Nanobody designs against a MaoC family dehydratase from Rummeliibacillus

Target sequence: MKKFITAEEILHYAKISKDNASIHIDKRAAQNAGFERPIVHGMYLMGFAQSIYLKAHPHQWIRQYEMRFLHSLLVDQEIELDFDVQENFVQVCCSTLGQQSIALGTFYVKEWDS

Starting nanobody sequence: QVQLQESGGGLVQAGDSLRLSCTTSGSLSSIGGVGWFRQAPGEEREFGASIFSGGTTYYADSVKGRFTISRDNAKNTVYLQMNSLKAEDTAVYYCAARVNPDPDYYGELDYWGQGTQVTVSS

This is the structural model for those sequences.
């Protein structure tokens, strides 16, 4: 699935999560840290991927979840999420339009009432 | 403390290529990231490109596709290959580094070199 992550969404997330590090919200601070634009929080990406998966699998819940962040994701960029569903676990790959891998996640799922 | 020294600047014609070098006084593998910045006369310093210890690179939109940042850990050197140079690329080019090698730390690049002049004549 594809998603365009806006700077506005990340500013809102920074406010509600209280993770207001300037690298996520201020272009000048991001540039001084070596990024053209502010970067997306890793936890935002984890939560987004989980939300997308569980919307498609409403009878499941996640008992374990980890994500490895390979590259920082700039705001105002489109990402693609690809889910590889196995029997007891799911692998998710987050990539950009250039097919650069941003993050690789693994979560272990269980059925409700099983 | 880390010390940085730029080299490779000079006078070139539009369309030419030039490679800048940034040599570090310490092991490049212990440095979390290196970036190239540039400042034209009367303008603010602007971001050009960066490379982090894991090999990840980032580029300003104005140089993307023309500039390539790379590193050689054995030589403790970061390179900026600049192709298809334009008059608007004329600036003093600075390298800057972050010494924290933690891949999850994204602090500022706060150790700076002295700069090297690049002049592109049209």
């Amino acid at each position: 699935m594809k998603k365009f992550i806006t700077a506005e969404e990340i500013l809102h997330y920074a406010k509600i999560s209280k993770d207001n590090a300037s690298i996520h919200i201020d272009k000048r601070a991001a540039q001084n840290a070596g990024f053209e634009r502010p970067i997306v929080h890793g936890m935002y990406l984890m939560g987004f991927a989980q939300s997308i998966y569980l919307k498609a699998h409403p009878h499941q819940w996640i008992r374990q979840y980890e994500m490895r962040f390979l590259h920082s994701l700039l705001v105002d960029q489109e990402i693609e999420l690809d889910f590889d569903v196995q029997e007891n676990f799911v692998q998710v790959c987050c990539s950009t339009l250039g097919q650069q891998s941003i993050a690789l996640g693994t979560f272990y799922v269980k059925e409700w009432d099983s | 403390q880390v010390q940085l020294q730029e080299s490779g600047g000079g006078l070139v014609q539009a369309g030419d290529s030039l490679r800048l070098s940034c040599t570090t006084s310490g092991s490049l593998s212990s440095i979390g990231g290196v970036g190239w910045f540039r400042q034209a006369p009367g303008e603010e310093r602007e971001f050009g490109a960066s490379i982090f210890s894991g090999g990840t690179t980032y580029y300003a939109d104005s140089v993307k596709g023309r500039f390539t940042i790379s590193r050689d850990n054995a030589k403790n050197t970061v390179y900026l290959q600049m192709n298809s140079l334009k008059a608007e690329d004329t600036a003093v080019y600075y390298c800057a580094a972050r010494v924290n090698p933690d891949p999850d730390y994204y602090g500022e690049l706060d150790y700076w070199g002295q700069g090297t002049q690049v002049t592109v004549s049209s």

The site combines helical target residues, including Ile23, Arg28, Gln31, Asn32 and Ala33, with a loop through Gly34, Phe35 and Glu36 and another carrying His71, Ser72 and Leu74. At the start, the nanobody's framework meets the Arg28 to Glu36 stretch, its CDR2 loop lies across both target loops, and CDR3 reaches Ile23, Asn32, Ala33 and Phe35.

All structures and binding outcomes here are computational predictions, and none has been measured. Numbering is sequential along each chain and follows no antibody scheme. Substitutions are always in the binder, and each design is compared with the reference, the best design up to that point.

1. Serine 50 to tyrosine and threonine 56 to isoleucine, both in CDR2, make the modelled interaction much weaker. In the reference, Ser50 sits against target Gly34 and hydrogen-bonds to its backbone, while Thr56 hydrogen-bonds to target His71. The design cannot be placed reliably on the target. Tyrosine is probably too bulky so near the target backbone, and isoleucine has no hydroxyl for His71, so either could be responsible. The starting design remains the reference.

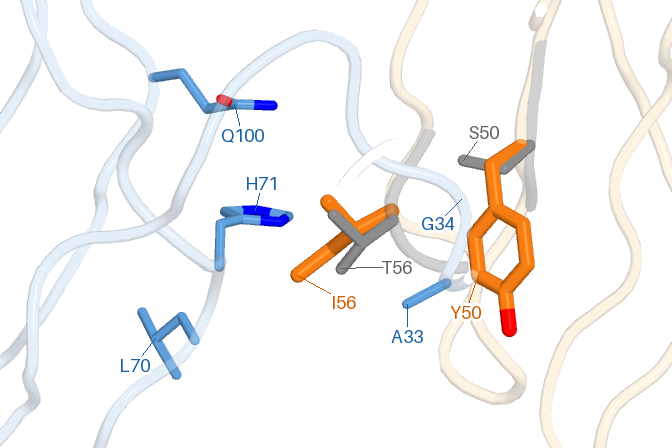
Serine 50 to tyrosine and threonine 56 to isoleucine in the reference pose near target Gly34 and His71, with old side chains gray, new ones orange and target residues blue. Only one of the repeated predictions is pictured each time, with dashes for its possible hydrogen bonds; the text counts only contacts that most of the models share.

2. With serine 50 to glutamate and tyrosine 59 to glycine, the nanobody is far less likely to bind, by the model. No dependable binding arrangement emerges. Glutamate replaces the short hydroxyl at target Gly34 with a longer, charged group that cannot donate a hydrogen bond. Tyr59 only grazes target Glu36, though glycine there might loosen the end of CDR2. Neither substitution is kept.

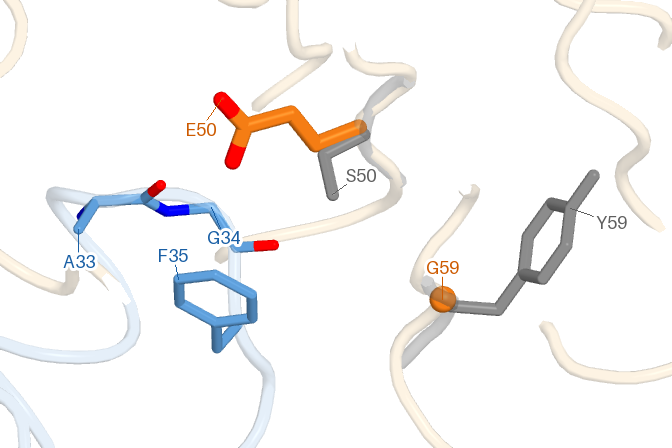
Serine 50 to glutamate and tyrosine 59 to glycine in the reference pose, with target Ala33, Gly34 and Phe35.

3. The modelled interface deteriorates sharply with tyrosine 58 to asparagine in CDR2, plus tyrosine 106 to histidine and leucine 109 to lysine in CDR3. In the reference, both tyrosines contact target Phe35 and hydrogen-bond to Ser72, with Tyr58 also covering Leu74 and Tyr106 covering Ile23 and Ile39. Leu109 rests against target Ala33. The design's placement is uncertain, plausibly because so much nonpolar contact is removed at once. The reference stands.

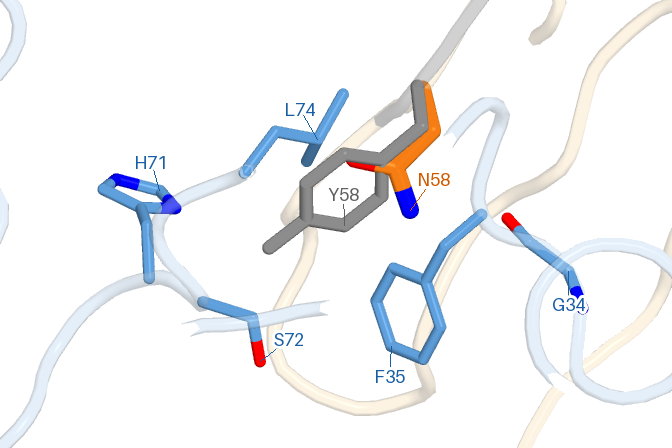
Tyrosine 58 to asparagine in the reference pose, beside target Phe35, Ser72 and Leu74.

4. Phenylalanine 52 to serine in CDR2 and glutamate 108 to histidine in CDR3 greatly weaken the modelled interaction. Phe52 had leaned on target Phe35 and Glu108 on target Asn32, and the model now finds no convincing complex. Serine cannot reproduce contact between aromatic rings, a likely cost, although the histidine may contribute. Both are dropped.

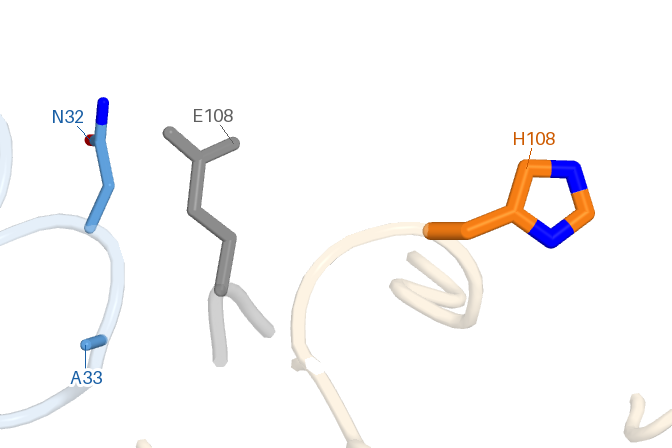
Glutamate 108 to histidine in the reference pose, near target Asn32 and Ala33.

5. Isoleucine 31 to phenylalanine and glycine 33 to methionine in CDR1, with proline 101 to methionine in CDR3, make the modelled interaction stronger. None of the old residues holds a consistent contact, and among the new ones only Met33 does, reaching target Gly34. Its flexible, nonpolar chain may fill space that glycine left empty. Elsewhere, binder Asp61 gains a salt bridge to target Lys27 and Thr56 a hydrogen bond to target Gln100, while framework Phe37 and Phe47 lose contact with Gln31 and Glu36, respectively. The credit cannot be divided, and all three substitutions enter the new reference.

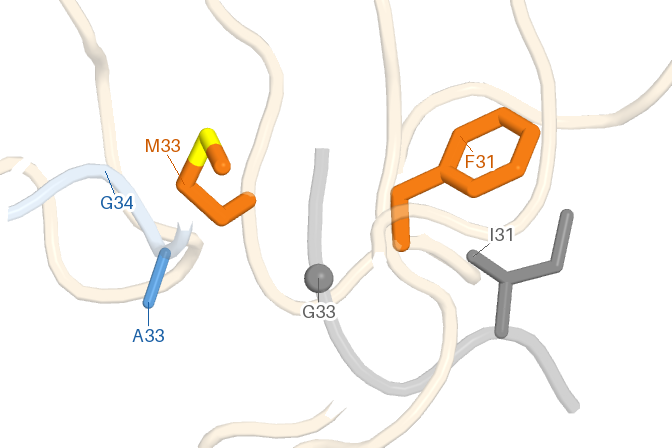
Glycine 33 to methionine and isoleucine 31 to phenylalanine, with target Ala33 and Gly34.

6. Binding becomes less likely, by the model, with methionine 33 to glutamine, methionine 101 to aspartate and aspartate 104 to serine. Gln33 trades methionine's contact with target Gly34 for a hydrogen bond to the backbone of target Ala33. Positions 101 and 104 stay clear of the target. Binder Phe52 loses Gly34 and the Asp61 salt bridge disappears, although Phe47 gains contact with target Phe35 and Glu36. The new contacts apparently fail to repay the lost ones, and design 5 remains the reference.

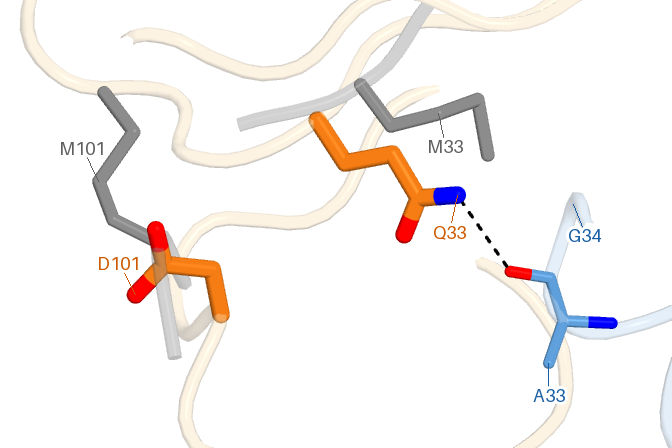
Methionine 33 to glutamine and methionine 101 to aspartate, with target Ala33 and Gly34.

7. Serine 50 to glycine and arginine 98 to histidine in CDR3 cause a large deterioration of the modelled interface. The original side chains hydrogen-bond to neighbouring stretches of target backbone, Ser50 at Gly34 and Arg98 at Ala33. Glycine has no hydroxyl and histidine lacks arginine's reach, which may explain why the design has no well-defined position on the target. Neither goes forward.

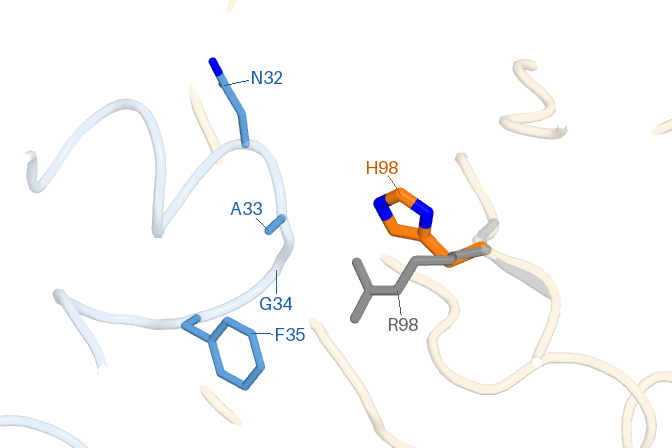
Arginine 98 to histidine in the reference pose, alongside target Asn32 through Phe35.

8. The modelled interface improves with glycine 32 to glutamate in CDR1, glycine 54 to isoleucine in CDR2 and aspartate 104 to glutamate in CDR3. Ile54 lies against target His71, giving the ring a nonpolar partner where glycine made no lasting contact. Binder Pro103 meanwhile gives up its contacts with target His71 and Ser72. Neither glutamate engages the target consistently, so Ile54 is the most visible explanation, though it is not tested alone. This design becomes the reference.

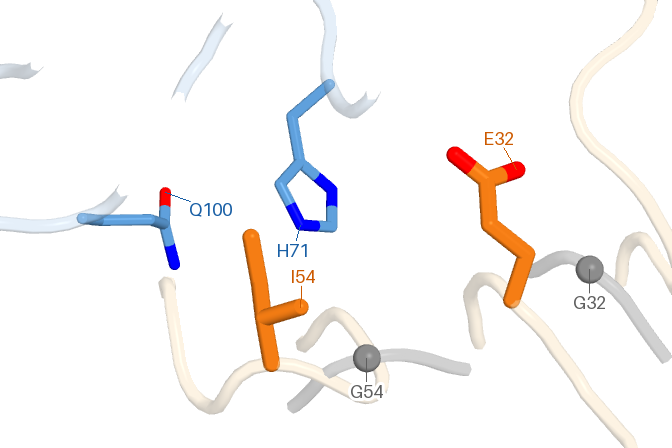
Glycine 54 to isoleucine and glycine 32 to glutamate, with target His71 and Gln100.

9. Methionine 33 to leucine and tyrosine 58 to lysine leave the nanobody much less likely to bind, by the model. No trustworthy placement is found. In the reference, Met33 meets target Gly34 and Tyr58 spans target Phe35, Glu36 and Leu74. Branched leucine may fit less well than methionine, and lysine brings a charge to a partly nonpolar patch, with no evident benefit from nearby Glu36. Both are discarded.

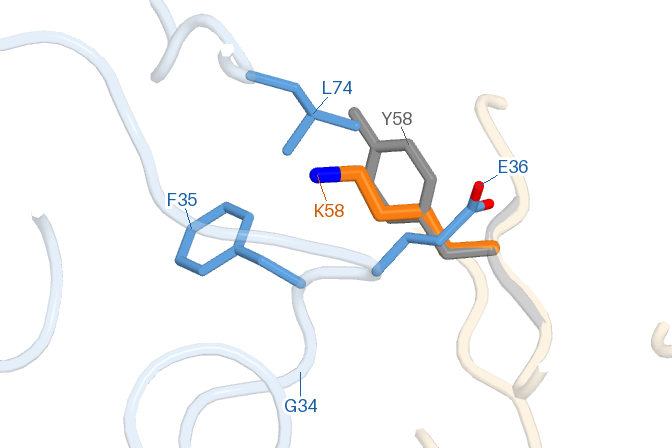
Tyrosine 58 to lysine in the reference pose, near target Phe35, Glu36 and Leu74.

10. The modelled interaction gets far weaker with serine 50 to phenylalanine and threonine 56 to phenylalanine. Thr56 only brushes target Gln100 in this reference, whereas Ser50 still hydrogen-bonds to Gly34. The model cannot settle on a complex. As in design 1, a ring at position 50 probably crowds the target loop while removing that bond. Design 8 stays the reference.

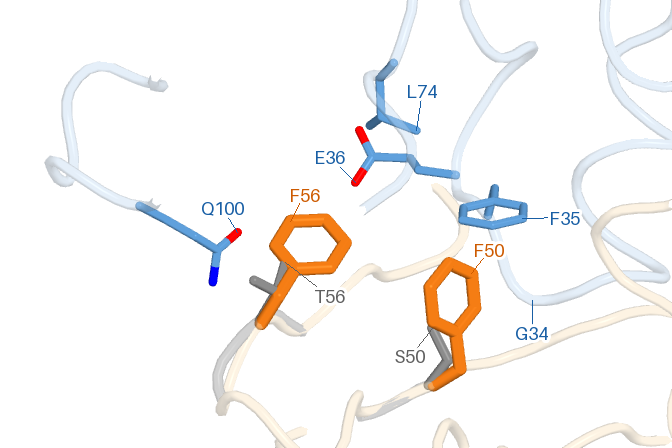
Threonine 56 to phenylalanine and serine 50 to phenylalanine in the reference pose, with target Gly34, Phe35 and Gln100.

11. Tyrosine 58 to phenylalanine, tyrosine 59 to proline and tyrosine 106 to arginine make the modelled interface much worse. The nanobody sits differently. Phe58 keeps target Phe35 but loses Glu36 and Leu74, and Pro59 loses a faint contact with Glu36. Arg106 holds none of the tyrosine's contacts with target Ile23, Ala33 and Phe35, a surface that seems ill suited to a charge. Framework links to target Arg28 and Lys27 are also lost. Nothing is retained.

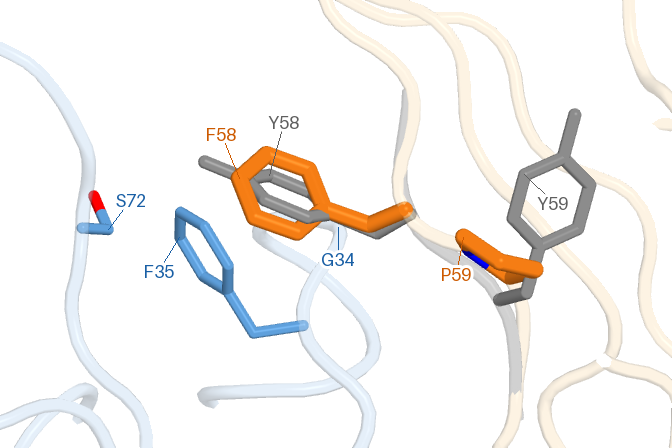
Tyrosine 58 to phenylalanine and tyrosine 59 to proline in this design's pose, with target Gly34, Phe35 and Ser72.

12. Serine 53, isoleucine 54 and methionine 101, each changed to aspartate, leave the modelled interaction essentially unchanged. Asp54 replaces nonpolar contact with target His71 by hydrogen bonds to His71 and Gln100. Asp101 loses the His71 contact that Met101 makes in this reference, and position 53 stays out of contact. This part of the site appears to accept polar as well as nonpolar partners, though gains and losses may be cancelling. The reference is kept.

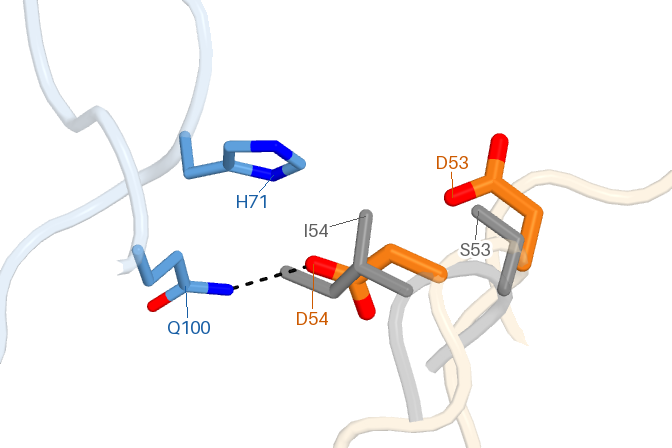
Isoleucine 54 to aspartate and serine 53 to aspartate, with target His71 and Gln100.

13. With isoleucine 54 to glutamate, tyrosine 58 to lysine and tyrosine 106 to leucine, the chance of binding falls steeply, by the model. The position on the target becomes unreliable. Since aspartate is tolerated at 54 in design 12, negative charge near target His71 is an unlikely cause by itself. More plausibly, lysine and leucine cannot replace the tyrosine rings that flank target Phe35. All three are set aside.

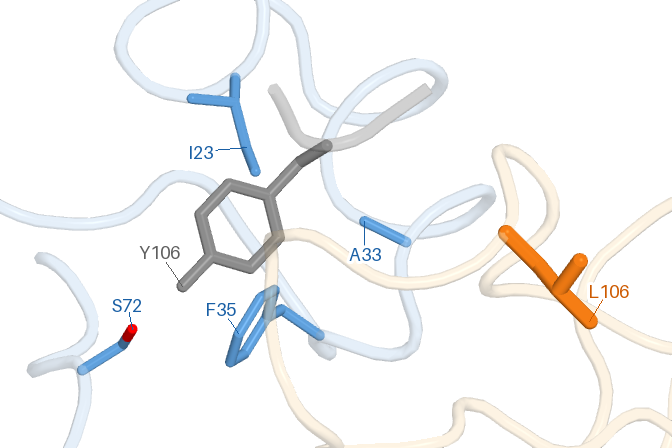
Tyrosine 106 to leucine in the reference pose, near target Ile23, Ala33, Phe35 and Ser72.

14. Tyrosine 58 to tryptophan, with glycine 107 to proline and leucine 109 to tyrosine in CDR3, weakens the modelled interaction. Trp58 keeps target Phe35 and Glu36, leaves Leu74 and reaches Gln31 and Gly34. Tyr109 turns a marginal contact into a hydrogen bond with the backbone of target Ala33, while position 107 remains uninvolved. However, the nanobody moves, and framework Glu44 and Phe37 lose target Arg28 and Asn32, respectively. The local gains may come at the expense of the overall fit. The reference does not change.

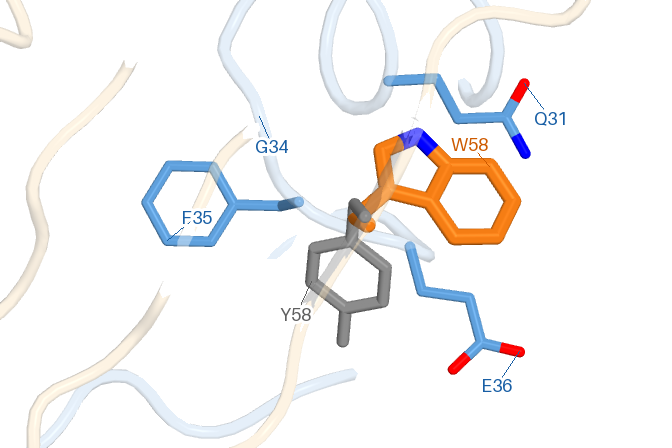
Tyrosine 58 to tryptophan in this design's pose, with target Gln31, Gly34, Phe35 and Glu36.

15. Tyrosine 58 to asparagine, with asparagine 100 to glutamate in CDR3, strengthens the modelled interaction. Asn58 gives up target Phe35 and Leu74 but stays against Glu36 and hydrogen-bonds to its backbone. Binder Tyr59 adds a backbone hydrogen bond to Glu36, and Phe47 also meets that residue, suggesting that the short amide lets CDR2 fit this loop closely. Position 100 has no consistent contact before or after. In CDR3, Tyr105 gains target Ile23 as Tyr106 loses Ile23 and Phe35. Asn58 also appears in design 3, so that loss probably reflects its accompanying substitutions or the earlier background. This design is the new reference.

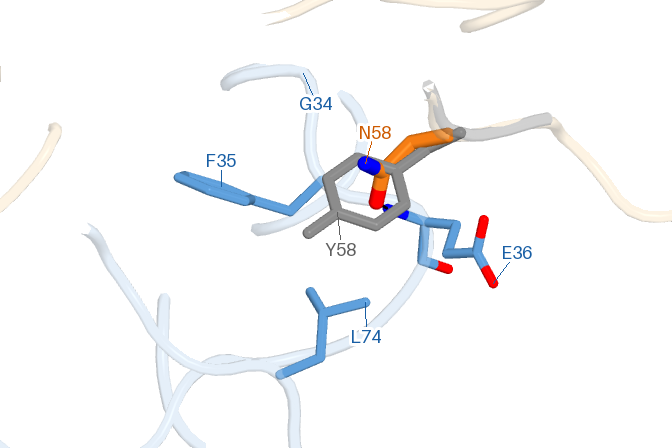
Tyrosine 58 to asparagine, with target Gly34, Phe35, Glu36 and Leu74.

16. The modelled interface deteriorates greatly with serine 50 to alanine, tyrosine 59 to threonine and tyrosine 105 to glutamate. Ala50 still touches target Gly34 but cannot make the hydrogen bond, and Thr59 retains only a glancing contact with Glu36. Tyr105 had covered target Ile23, Ala33, Phe35 and Ile39 and hydrogen-bonded to Ser72. Glu105 does none of this, probably because a carboxylate suits that nonpolar pocket poorly. The nanobody is repositioned and loses the Glu44 salt bridge to target Arg28. Design 15 remains the reference.

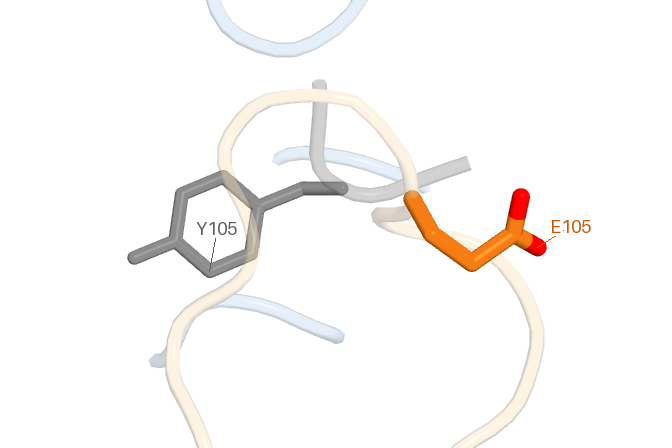
Tyrosine 105 to glutamate in this design's pose, with no target residue near enough to draw.

The best design overall is design 15, which is far more likely to bind than the start, by the model, although confidence in its interface is only moderate. It carries Phe31, Glu32, Met33, Ile54, Asn58, Glu100, Met101 and Glu104.

Final nanobody sequence: QVQLQESGGGLVQAGDSLRLSCTTSGSLSSFEMVGWFRQAPGEEREFGASIFSIGTTNYADSVKGRFTISRDNAKNTVYLQMNSLKAEDTAVYYCAARVEMDPEYYGELDYWGQGTQVTVSS

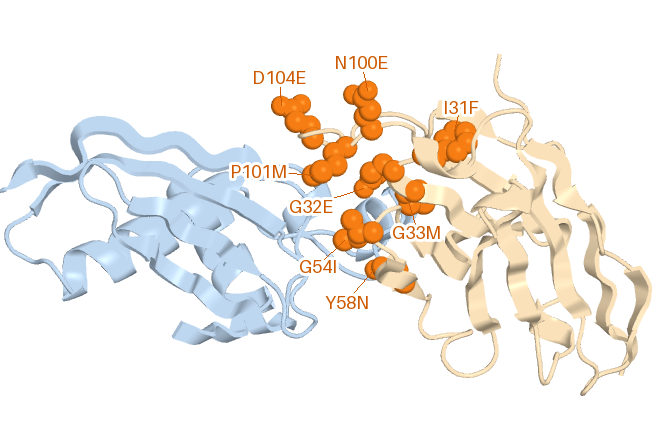
The final complex, with the target pale blue, the binder pale orange and side chains that differ from the start as orange spheres.

The predictions favor a binder that hydrogen-bonds to the target backbone at Ala33, Gly34 and Glu36. That calls for a long donor such as arginine at binder position 98, a small hydroxyl at 50 and a short amide at 58, supported by the backbone of Tyr59. They also favor aromatic cover for the nonpolar patch around target Phe35, supplied by Phe52 and a CDR3 tyrosine, which is Tyr105 in the final design. Target His71 is more accommodating: Ile54 and Met101 cover it, but a design with aspartates there fares about as well. In the framework, Phe37 and Phe47 meet the target around Gln31 to Glu36, while Glu44, Asp61 and Lys64 pair with target Arg28, Lys27 and Glu36, respectively.

The predictions argue against replacing Ser50 with anything tried, whether larger or smaller, against lysine at 58, against removing the rings at 52, 105 or 106, and against added bulk that comes with losing the framework's hold on Arg28. Every design combines substitutions, so these preferences are inferences from groups of changes.